# Binder Design Against a Resolvase, One Substitution at a Time

The target is a resolvase from Anthocerotibacteraceae; the sequence shown may be one domain of it.

Target sequence: MPCYLGFDPGTVKCGLAAVRAGQVLVRAVVPMAEALPWVTQAVREFGMAGLVLGNQTGSRSWQVRLQTEFPELPIHLVDERYSSQEARLRYWDFYPARWQGWLPRSLRVVPTPYDDVVAVVLVERFLAQSTLSSV

Starting binder sequence: QRWKKPKKIFKQIFKLIKEVAKIDKLQLKVFKKNYKLMKELRKRLKKTKDKKERRKLKKQKKIIKKNFDRDMKILEKQEKKLIKEIKKLLKKLA

The predicted pose of the binder on its target:
């Protein structure tokens, strides 16, 4: 089963997630300076069939940069509309709600950055809406 | 009386919290529905090489995206309104 890497870049930090067969192998929120080393390690450890980016403003510059750094790694763009809202709701599937469990998800205070969950959502969208067997 | 007024405000807040819970569930359903529709469209695109049929499926993809956008805009607007109302009522208790 191929592994895909989700990448949600930001200005200060980014979200990264390696997903295989619908399972999240690793995910992290890291400083932007650590993004490319993290991707390098994930490619070495799991082997990547591709990297998934949202199609937001600025994704073209990241696509070029990633292609330069990883020329053998296919880069895929996906529709990221409402991906942050989806990730905010899905956050509680990855992190315990603790005392906030009685509140609706939208009223809970998200205590940490969730760029890693956005990265997971991006990969899931790619797998649902794209076909890779057509070349 | 004064202490009766805070009890009414708490009841209103709780009612609005229930409405937010409904909106959260609806948002998750819209995401799930969109995943299912896109998966089905992907399967049909894999099966057909016909140029006309592929164009038809791509047009259907645009419709699915448009409906997703519309549904999410409606739900997000409703959620923002409910949260704003809850915040307003909470200020009355402070």
């Amino acid at each position: 089963m191929p592994c895909y890497l989700g990448f949600d870049p930001g200005t200060v930090k980014c979200g990264l997630a390696a997903v295989r067969a619908g399972q999240v192998l690793v995910r992290a929120v890291v400083p932007m300076a650590e993004a490319l080393p993290w991707v390098t390690q994930a490619v070495r450890e799991f082997g990547m069939a591709g990297l998934v980016l949202g199609n937001q403003t600025g994704s073209r510059s990241w696509q070029v940069r990633l292609q330069t750094e990883f020329p053998e790694l296919p880069i895929h763009l996906v529709d990221e509309r409402y991906s942050s809202q989806e990730a905010r709701l899905r956050y509680w599937d990855f992190y315990p709600a603790r005392w906030q469990g009685w509140l609706p998800r939208s009223l809970r205070v998200v205590p940490t950055p969730y760029d890693d969950v956005v990265a997971v959502v991006l990969v899931e969208r790619f797998l649902a809406q794209s076909t890779l067997s057509s070349v | 009386q004064r202490w009766k007024k805070p009890k009414k405000i708490f009841k209103q807040i709780f009612k609005l919290i229930k409405e937010v819970a409904k909106i959260d569930k609806l948002q998750l359903k819209v995401f799930k529905k969109n995943y299912k529709l896109m998966k089905e469209l992907r399967k049909r695109l894999k099966k057909t090489k016909d140029k006309k049929e592929r164009r038809k499926l791509k047009k259907q993809k645009k419709i699915i995206k448009k409906n997703f956008d519309r549904d999410m805009k409606i739900l997000e607007k409703q959620e923002k309104k409910l949260i704003k109302e809850i915040k307003k009522l909470l200020k009355k208790l402070a």

Every structure and every effect on binding described here is computed, a model's presumably reasonable guess rather than a laboratory measurement.

## Leu28 to Asn

Leu28 sits on the binder's first helix, where it touches the target's Leu89. This mutant replaces it with asparagine, similar in size but polar.

Predicted affinity decreases sharply, and the running best stays as it is. The model no longer settles on a clear placement for the mutant, so there are no new contacts to read. A likely reason is that a polar amide is a poor partner for a leucine.

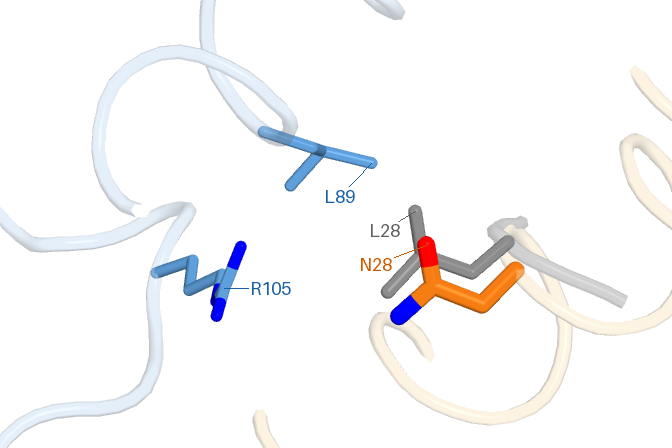
Leu28 to Asn in close-up, with the old side chain in gray, the new one in orange and the target's Leu89 and Arg105 in blue. These views use one predicted model apiece and draw its polar contacts as dashes; a bond that most other predictions lack is treated as absent in the text.

## Val20 to Tyr with Arg42 to Gln

Both positions are on helix 1. Val20 touches the target's Pro104 and Leu107, while Arg42 lies against Gln129, Ser130 and Thr131. The mutant puts a large aromatic ring at 20 and an uncharged amide at 42.

Together they cause a sharp decrease in predicted affinity, and neither is kept. The binding position becomes uncertain. Tyrosine may simply be too bulky for valine's place, but this pair cannot show which substitution does the harm.

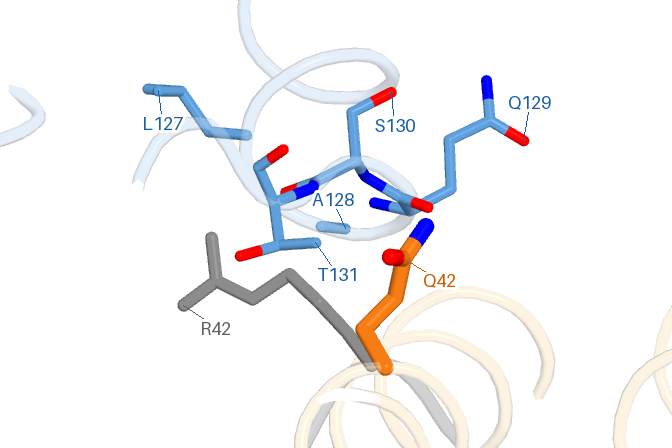
Arg42 to Gln, laid onto the earlier design's pose, with the target's Leu127, Ala128, Gln129, Ser130 and Thr131.

## Val20 to Tyr with Met38 to Phe

Tyrosine at 20 returns, now paired with phenylalanine in place of Met38, a helix 1 residue that touches the target's Gln129.

Again predicted affinity decreases sharply, and the running best is unchanged. No reliable placement emerges. Tyr20 is common to both failed pairs, which deepens the suspicion about its size without proving it.

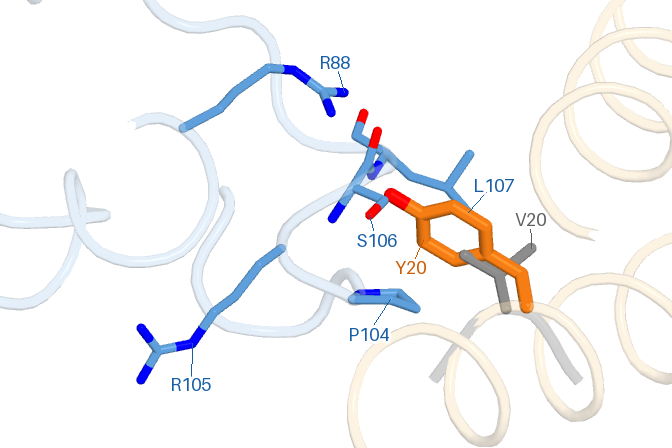
Val20 to Tyr, laid onto the earlier design's pose, with the target's Arg88, Pro104, Arg105, Ser106 and Leu107.

## Phe31 to Lys

Phe31, on helix 1, rests against the target's Tyr82 and Glu86. The substitution trades its aromatic ring for a flexible, positively charged chain.

Predicted affinity falls sharply, and Phe31 stays. The model cannot place this mutant with confidence. Lysine could in principle attract Glu86, but that evidently does not make up for the lost ring, probably because Tyr82 favors an aromatic neighbor.

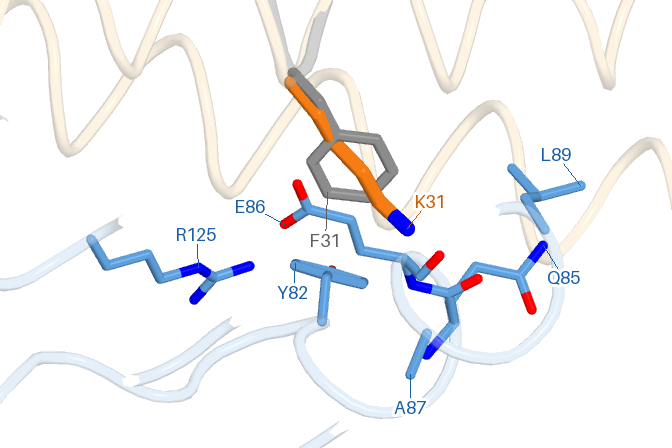
Phe31 to Lys, laid onto the earlier design's pose, with the target's Tyr82, Gln85, Glu86, Ala87, Leu89 and Arg125.

## Lys18 to Arg

Lys18 is on helix 1 but has no lasting contact with the target. Arginine keeps its positive charge.

Predicted affinity is essentially unchanged, and the running best keeps lysine. Arg18 finds no lasting contact either, so a neutral result is unsurprising.

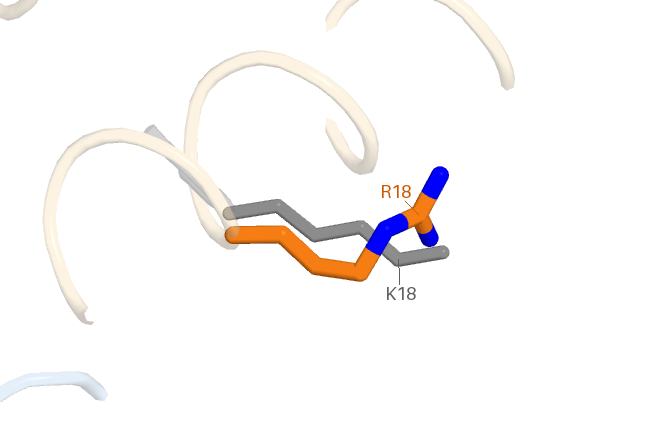
Lys18 to Arg, with no target residue close enough to be drawn.

## Tyr35 to Arg

Tyr35, on helix 1, hydrogen-bonds to the target's Glu86 and also touches Glu124, Arg125 and Ala128. Arginine brings a positive charge to this partly acidic patch.

Predicted affinity increases, and Arg35 joins the running best. The new side chain forms a salt bridge with Glu86 and still touches Glu124 and Ala128, although it lies near the like-charged Arg90. Attraction to the acidic residues probably outweighs that repulsion. Nearby, Leu28 now reaches Arg90 and Glu76 reaches Tyr82, while Glu79 loses a hydrogen bond to Gln85.

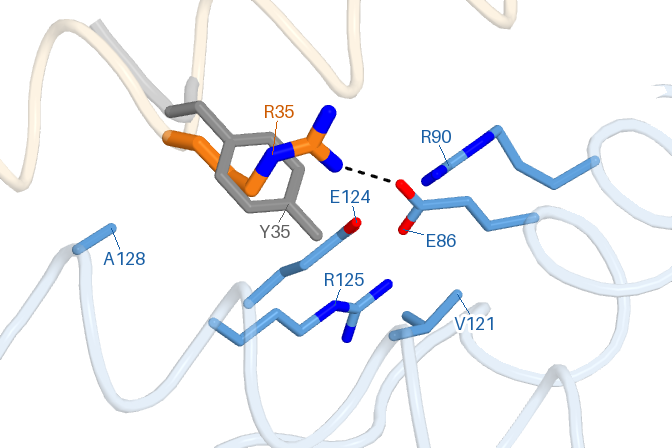
Tyr35 to Arg, with the target's Glu86, Arg90, Val121, Glu124, Arg125 and Ala128.

## Phe31 to Leu with Ile83 to Val

Phe31 now touches the target's Gln85 as well as Tyr82 and Glu86. Ile83, on helix 2, touches Leu107. Both substitutions keep the surface greasy but make it smaller, and the first removes an aromatic ring.

Predicted affinity decreases sharply, so both original residues remain. The mutant's pose is unclear. Lost bulk is a plausible cause, though the two changes cannot be separated.

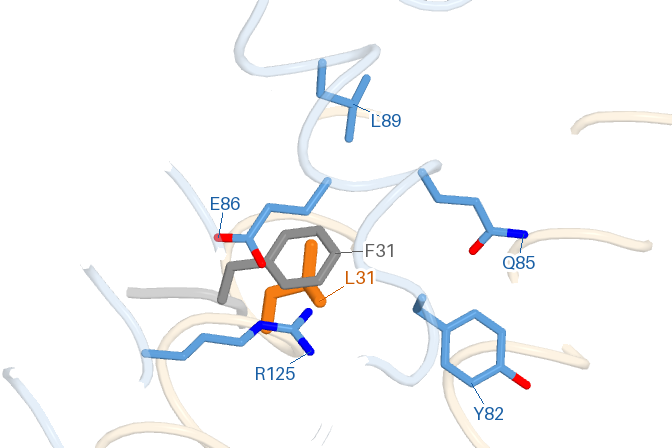
Phe31 to Leu, with the target's Tyr82, Gln85, Glu86, Leu89 and Arg125.

## Arg35 to Tyr with Lys39 to Phe

This mutant restores the original tyrosine at 35 and adds phenylalanine at 39. Arg35 holds the salt bridge to the target's Glu86; Lys39, one helical turn along, shares a backbone-to-backbone hydrogen bond with Ala128.

The result is a sharp decrease in predicted affinity, and the running best keeps Arg35 and Lys39. Tyr35 now touches only Arg125, and Phe39 has no lasting contact. Losing both the salt bridge and the backbone bond plausibly accounts for the drop, in unknown shares.

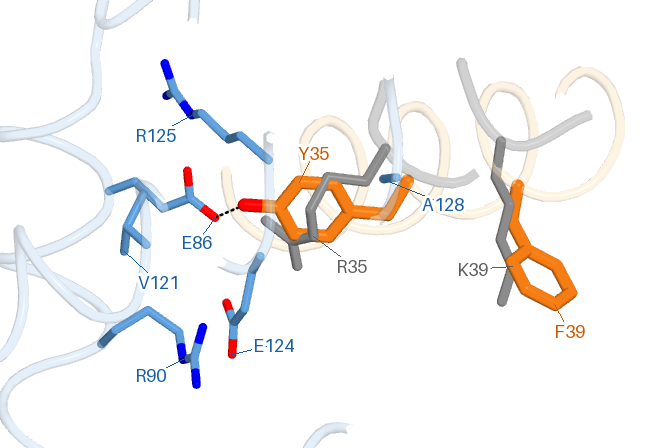
Arg35 to Tyr and Lys39 to Phe, with the target's Glu86, Arg90, Val121, Glu124, Arg125 and Ala128.

## Leu28 to His with Arg35 to Glu

Leu28 now touches the target's Leu89, Arg90 and Arg105. Here it becomes histidine, while Arg35, the partner of Glu86, has its charge reversed.

Predicted affinity decreases sharply, and neither substitution is carried forward. No dependable pose appears. Glutamate at 35 would probably repel Glu86, and histidine is more polar than leucine; either could contribute.

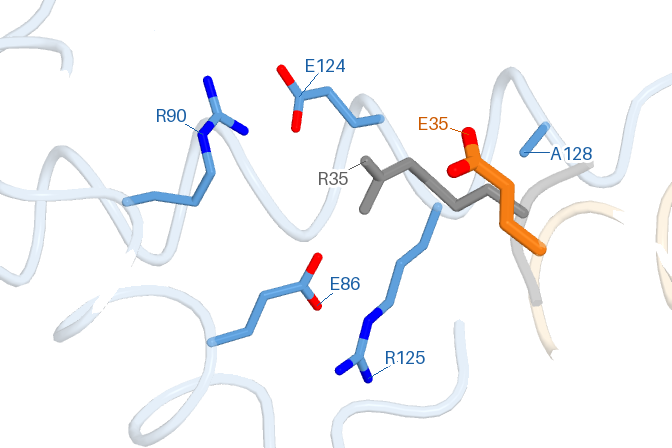
Arg35 to Glu, with the target's Glu86, Arg90, Glu124, Arg125 and Ala128.

## Leu28 to Val with Lys39 to Arg

Valine is as greasy as Leu28 but shorter. Arginine at 39 preserves the charge of Lys39, whose backbone bonds to the target's Ala128.

Predicted affinity decreases, less severely than with the previous pair, and the running best stands. Val28 only grazes Leu89 and loses both arginines, while Arg39 keeps the backbone bond. The shorter side chain is therefore the likelier problem, though not an isolated one.

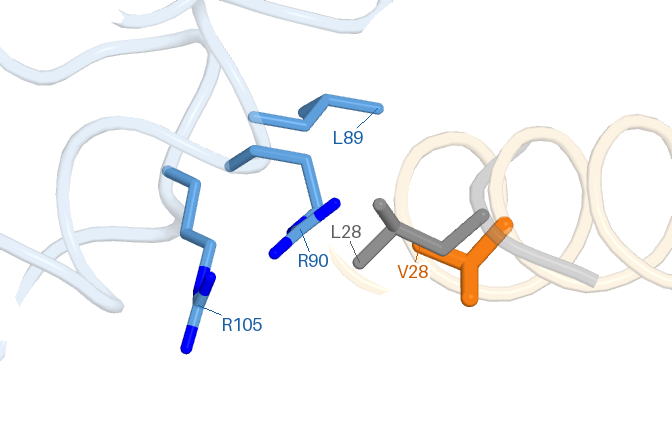
Leu28 to Val, with the target's Leu89, Arg90 and Arg105.

## Ile17 to Phe with Arg42 to His

Ile17, near the start of helix 1, touches the target's Pro104 and Leu107. Farther along, Arg42 touches Gln129 and Ser130 and hydrogen-bonds to the backbone of Gln129. The mutant places phenylalanine at 17 and histidine at 42.

Predicted affinity increases, and both substitutions enter the running best. Phe17 keeps its old contacts and adds Trp102 and Leu103, whereas His42 touches only Gln129. The wider greasy contact at 17 is a reasonable explanation, but the pair shares the credit.

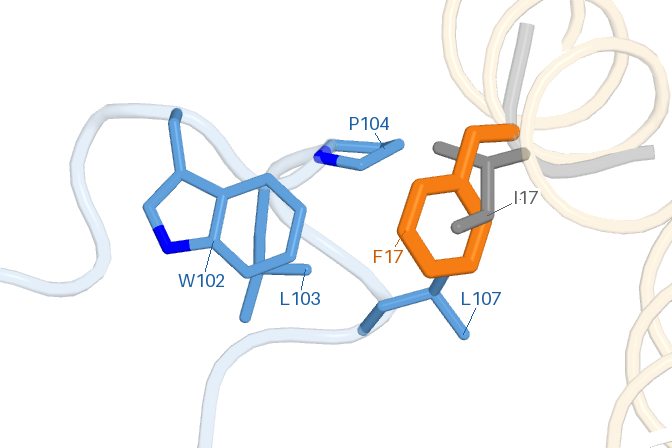
Ile17 to Phe, with the target's Trp102, Leu103, Pro104 and Leu107.

## Lys39 to Pro with Lys65 to Tyr

Lys39 still offers its backbone to the target's Ala128. Lys65, on helix 2, comes only marginally close to Asp79 and Arg81. They become proline and tyrosine.

Predicted affinity decreases sharply, and both lysines stay. Tyr65 makes firmer contact with Asp79 and Arg81, but Pro39 loses the backbone hydrogen bond. Proline lacks the backbone hydrogen that other residues offer and fits poorly within a helix, so it is the natural suspect.

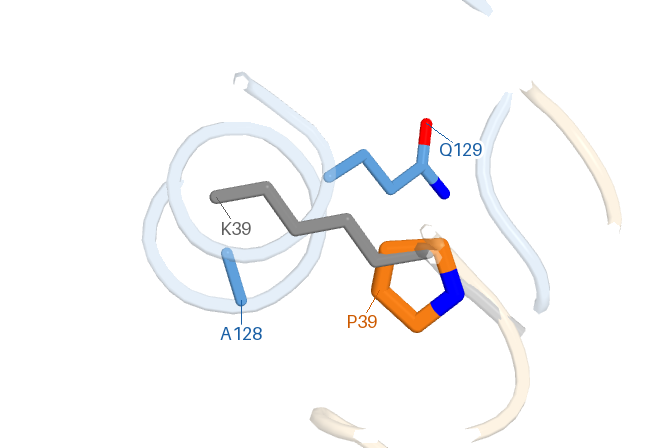
Lys39 to Pro, with the old binder laid onto the new pose and the target's Ala128 and Gln129.

## Phe31 to Tyr with Lys73 to Phe

Phe31 touches the target's Tyr82 and Glu86; Lys73, on helix 2, is only marginally near Tyr82. Tyrosine adds a hydroxyl at 31, and phenylalanine replaces the charge at 73.

Predicted affinity decreases, and the running best is retained. Tyr31 keeps both contacts and even gains a hydrogen bond to the backbone of Glu86, while Phe73 gains nothing. Elsewhere, Gln27 and Asp69 lose hydrogen bonds to Gln85 and Tyr82. Those losses may matter, but the contacts do not fully explain the result.

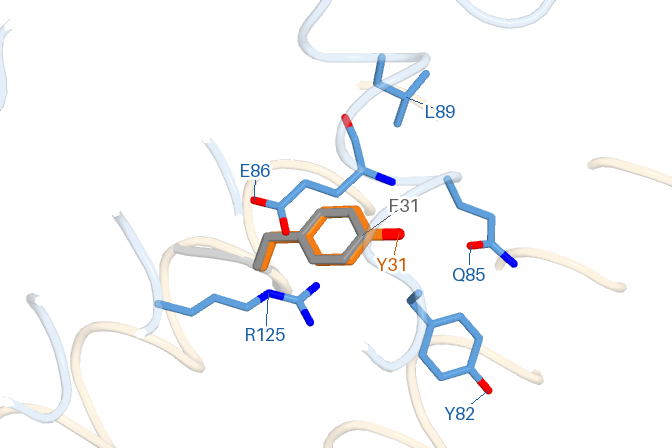
Phe31 to Tyr, with the target's Tyr82, Gln85, Glu86, Leu89 and Arg125.

## Lys46 to Arg

Lys46, toward the end of helix 1, touches the target's Thr131. Arginine keeps the charge.

Predicted affinity holds steady, and lysine remains in the running best. Arg46 touches the same threonine, consistent with one positive chain standing in for another.

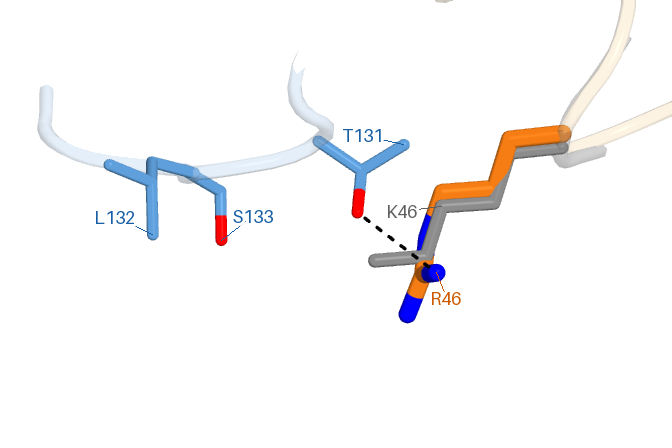
Lys46 to Arg, with the target's Thr131, Leu132 and Ser133.

## Ala21 to Pro with Leu28 to Met

Ala21, on helix 1, touches the target's Pro104, and Leu28 touches Leu89 and Arg90. The mutant puts proline at 21 and the longer, flexible methionine at 28.

Predicted affinity decreases sharply, and neither is adopted. Both new residues keep the old contacts, and Glu79 even gains bonds to Gln85 and Arg88. However, Lys39 loses its backbone bond to Ala128. Proline disturbing the helix is a plausible cause, but methionine is not cleared.

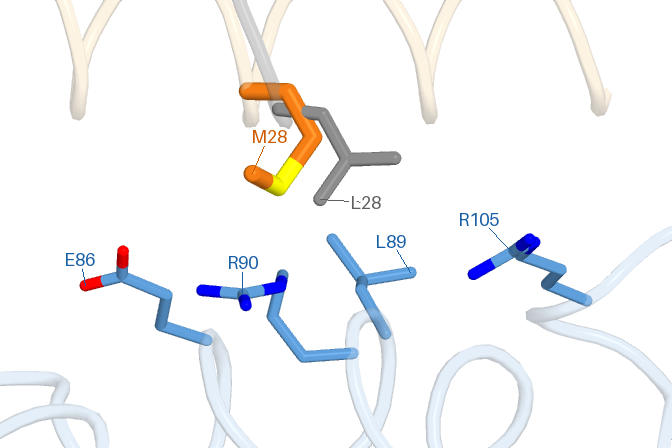
Leu28 to Met, with the target's Glu86, Leu89, Arg90 and Arg105.

## Lys39 to Ser with Glu76 to Met

Lys39 contributes its backbone bond to the target's Ala128, and Glu76, on helix 2, touches Tyr82. Small serine replaces the first; uncharged, greasier methionine replaces the second.

Predicted affinity increases, and both substitutions join the running best. Ser39 keeps the backbone bond and touches Ala128 too, while Met76 touches Tyr82 and Gln85. Glu79 gains a hydrogen bond to Gln85 and a salt bridge to Arg88, but loses a hydrogen bond to Ser106. Methionine probably suits the aromatic Tyr82 better than a charged residue does, though the gain belongs to the pair.

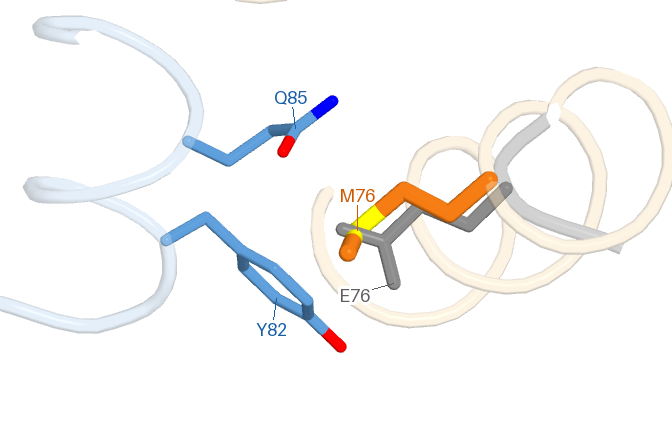
Glu76 to Met, with the target's Tyr82 and Gln85.

## His42 to Gln with Asp69 to Ile

His42 touches the target's Gln129 and hydrogen-bonds to its backbone. Asp69, on helix 2, forms a salt bridge with Arg81 and a hydrogen bond to Tyr82. Glutamine and isoleucine take their places.

Predicted affinity is about the same, so the running best stays put. Gln42 shifts to Ser130, and Ile69 touches Arg81 and Tyr82 without the polar bonds. Greasy contact may offset the lost charge pairing, but the contacts alone do not settle it.

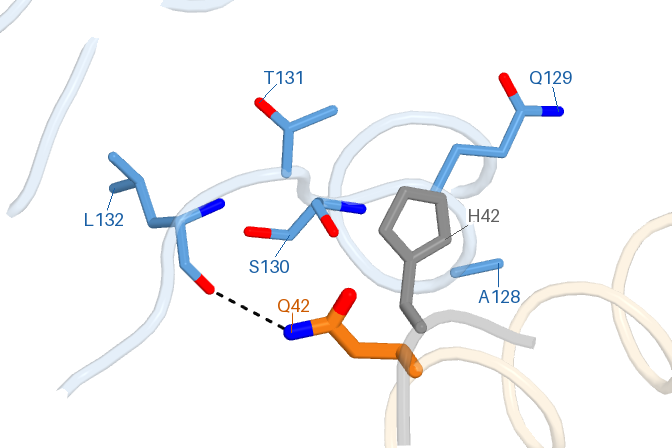
His42 to Gln, with the target's Ala128, Gln129, Ser130, Thr131 and Leu132.

## The resulting design

The overall best is the running best with Phe17, Arg35, Ser39, His42 and Met76. Its predicted affinity is far higher than the starting design's.

Final binder sequence: QRWKKPKKIFKQIFKLFKEVAKIDKLQLKVFKKNRKLMSELHKRLKKTKDKKERRKLKKQKKIIKKNFDRDMKILMKQEKKLIKEIKKLLKKLA

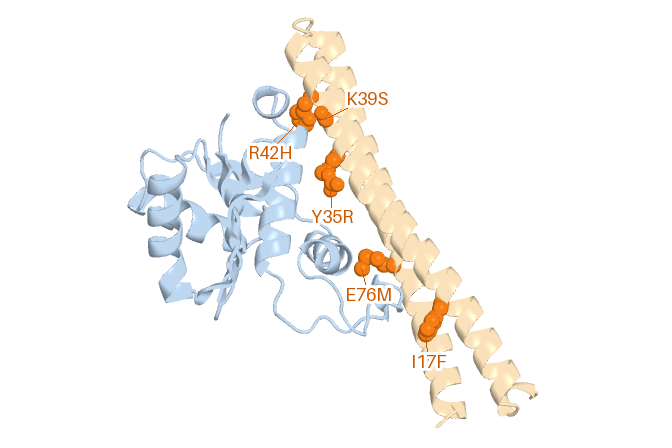
The whole final complex, with the target in pale blue, the binder in pale orange and the side chains that differ from the start as orange spheres.

## What this target wants from a binder

The predictions favor a greasy first helix against the target's Pro104, Leu107 and Leu89. Position 17 appears to welcome a large aromatic residue, while valine at 20 looks safer than tyrosine. Position 28 favors leucine: asparagine alone is clearly harmful, and histidine, valine and methionine all appear in weaker pairs.

At 31, phenylalanine suits Tyr82 and its surroundings. Lysine fails there on its own, and leucine and tyrosine fare worse in company. Position 35 calls for a positive charge facing Glu86 and Glu124, the clearest single gain; returning to tyrosine or switching to glutamate accompanies sharp losses.

Position 39 matters mainly for its backbone bond to Ala128. Serine and arginine preserve it, whereas proline and phenylalanine lose it. Prolines within helix 1 are best avoided. On helix 2, methionine at 76 is a promising neighbor for Tyr82, with its credit still shared.

Some positions look forgiving. Lysine and arginine are interchangeable at 18 and 46, and 42 and 69 tolerate a joint change. Such places offer freedom, while the greasy core, the charge at 35 and the backbone bond at 39 deserve protection.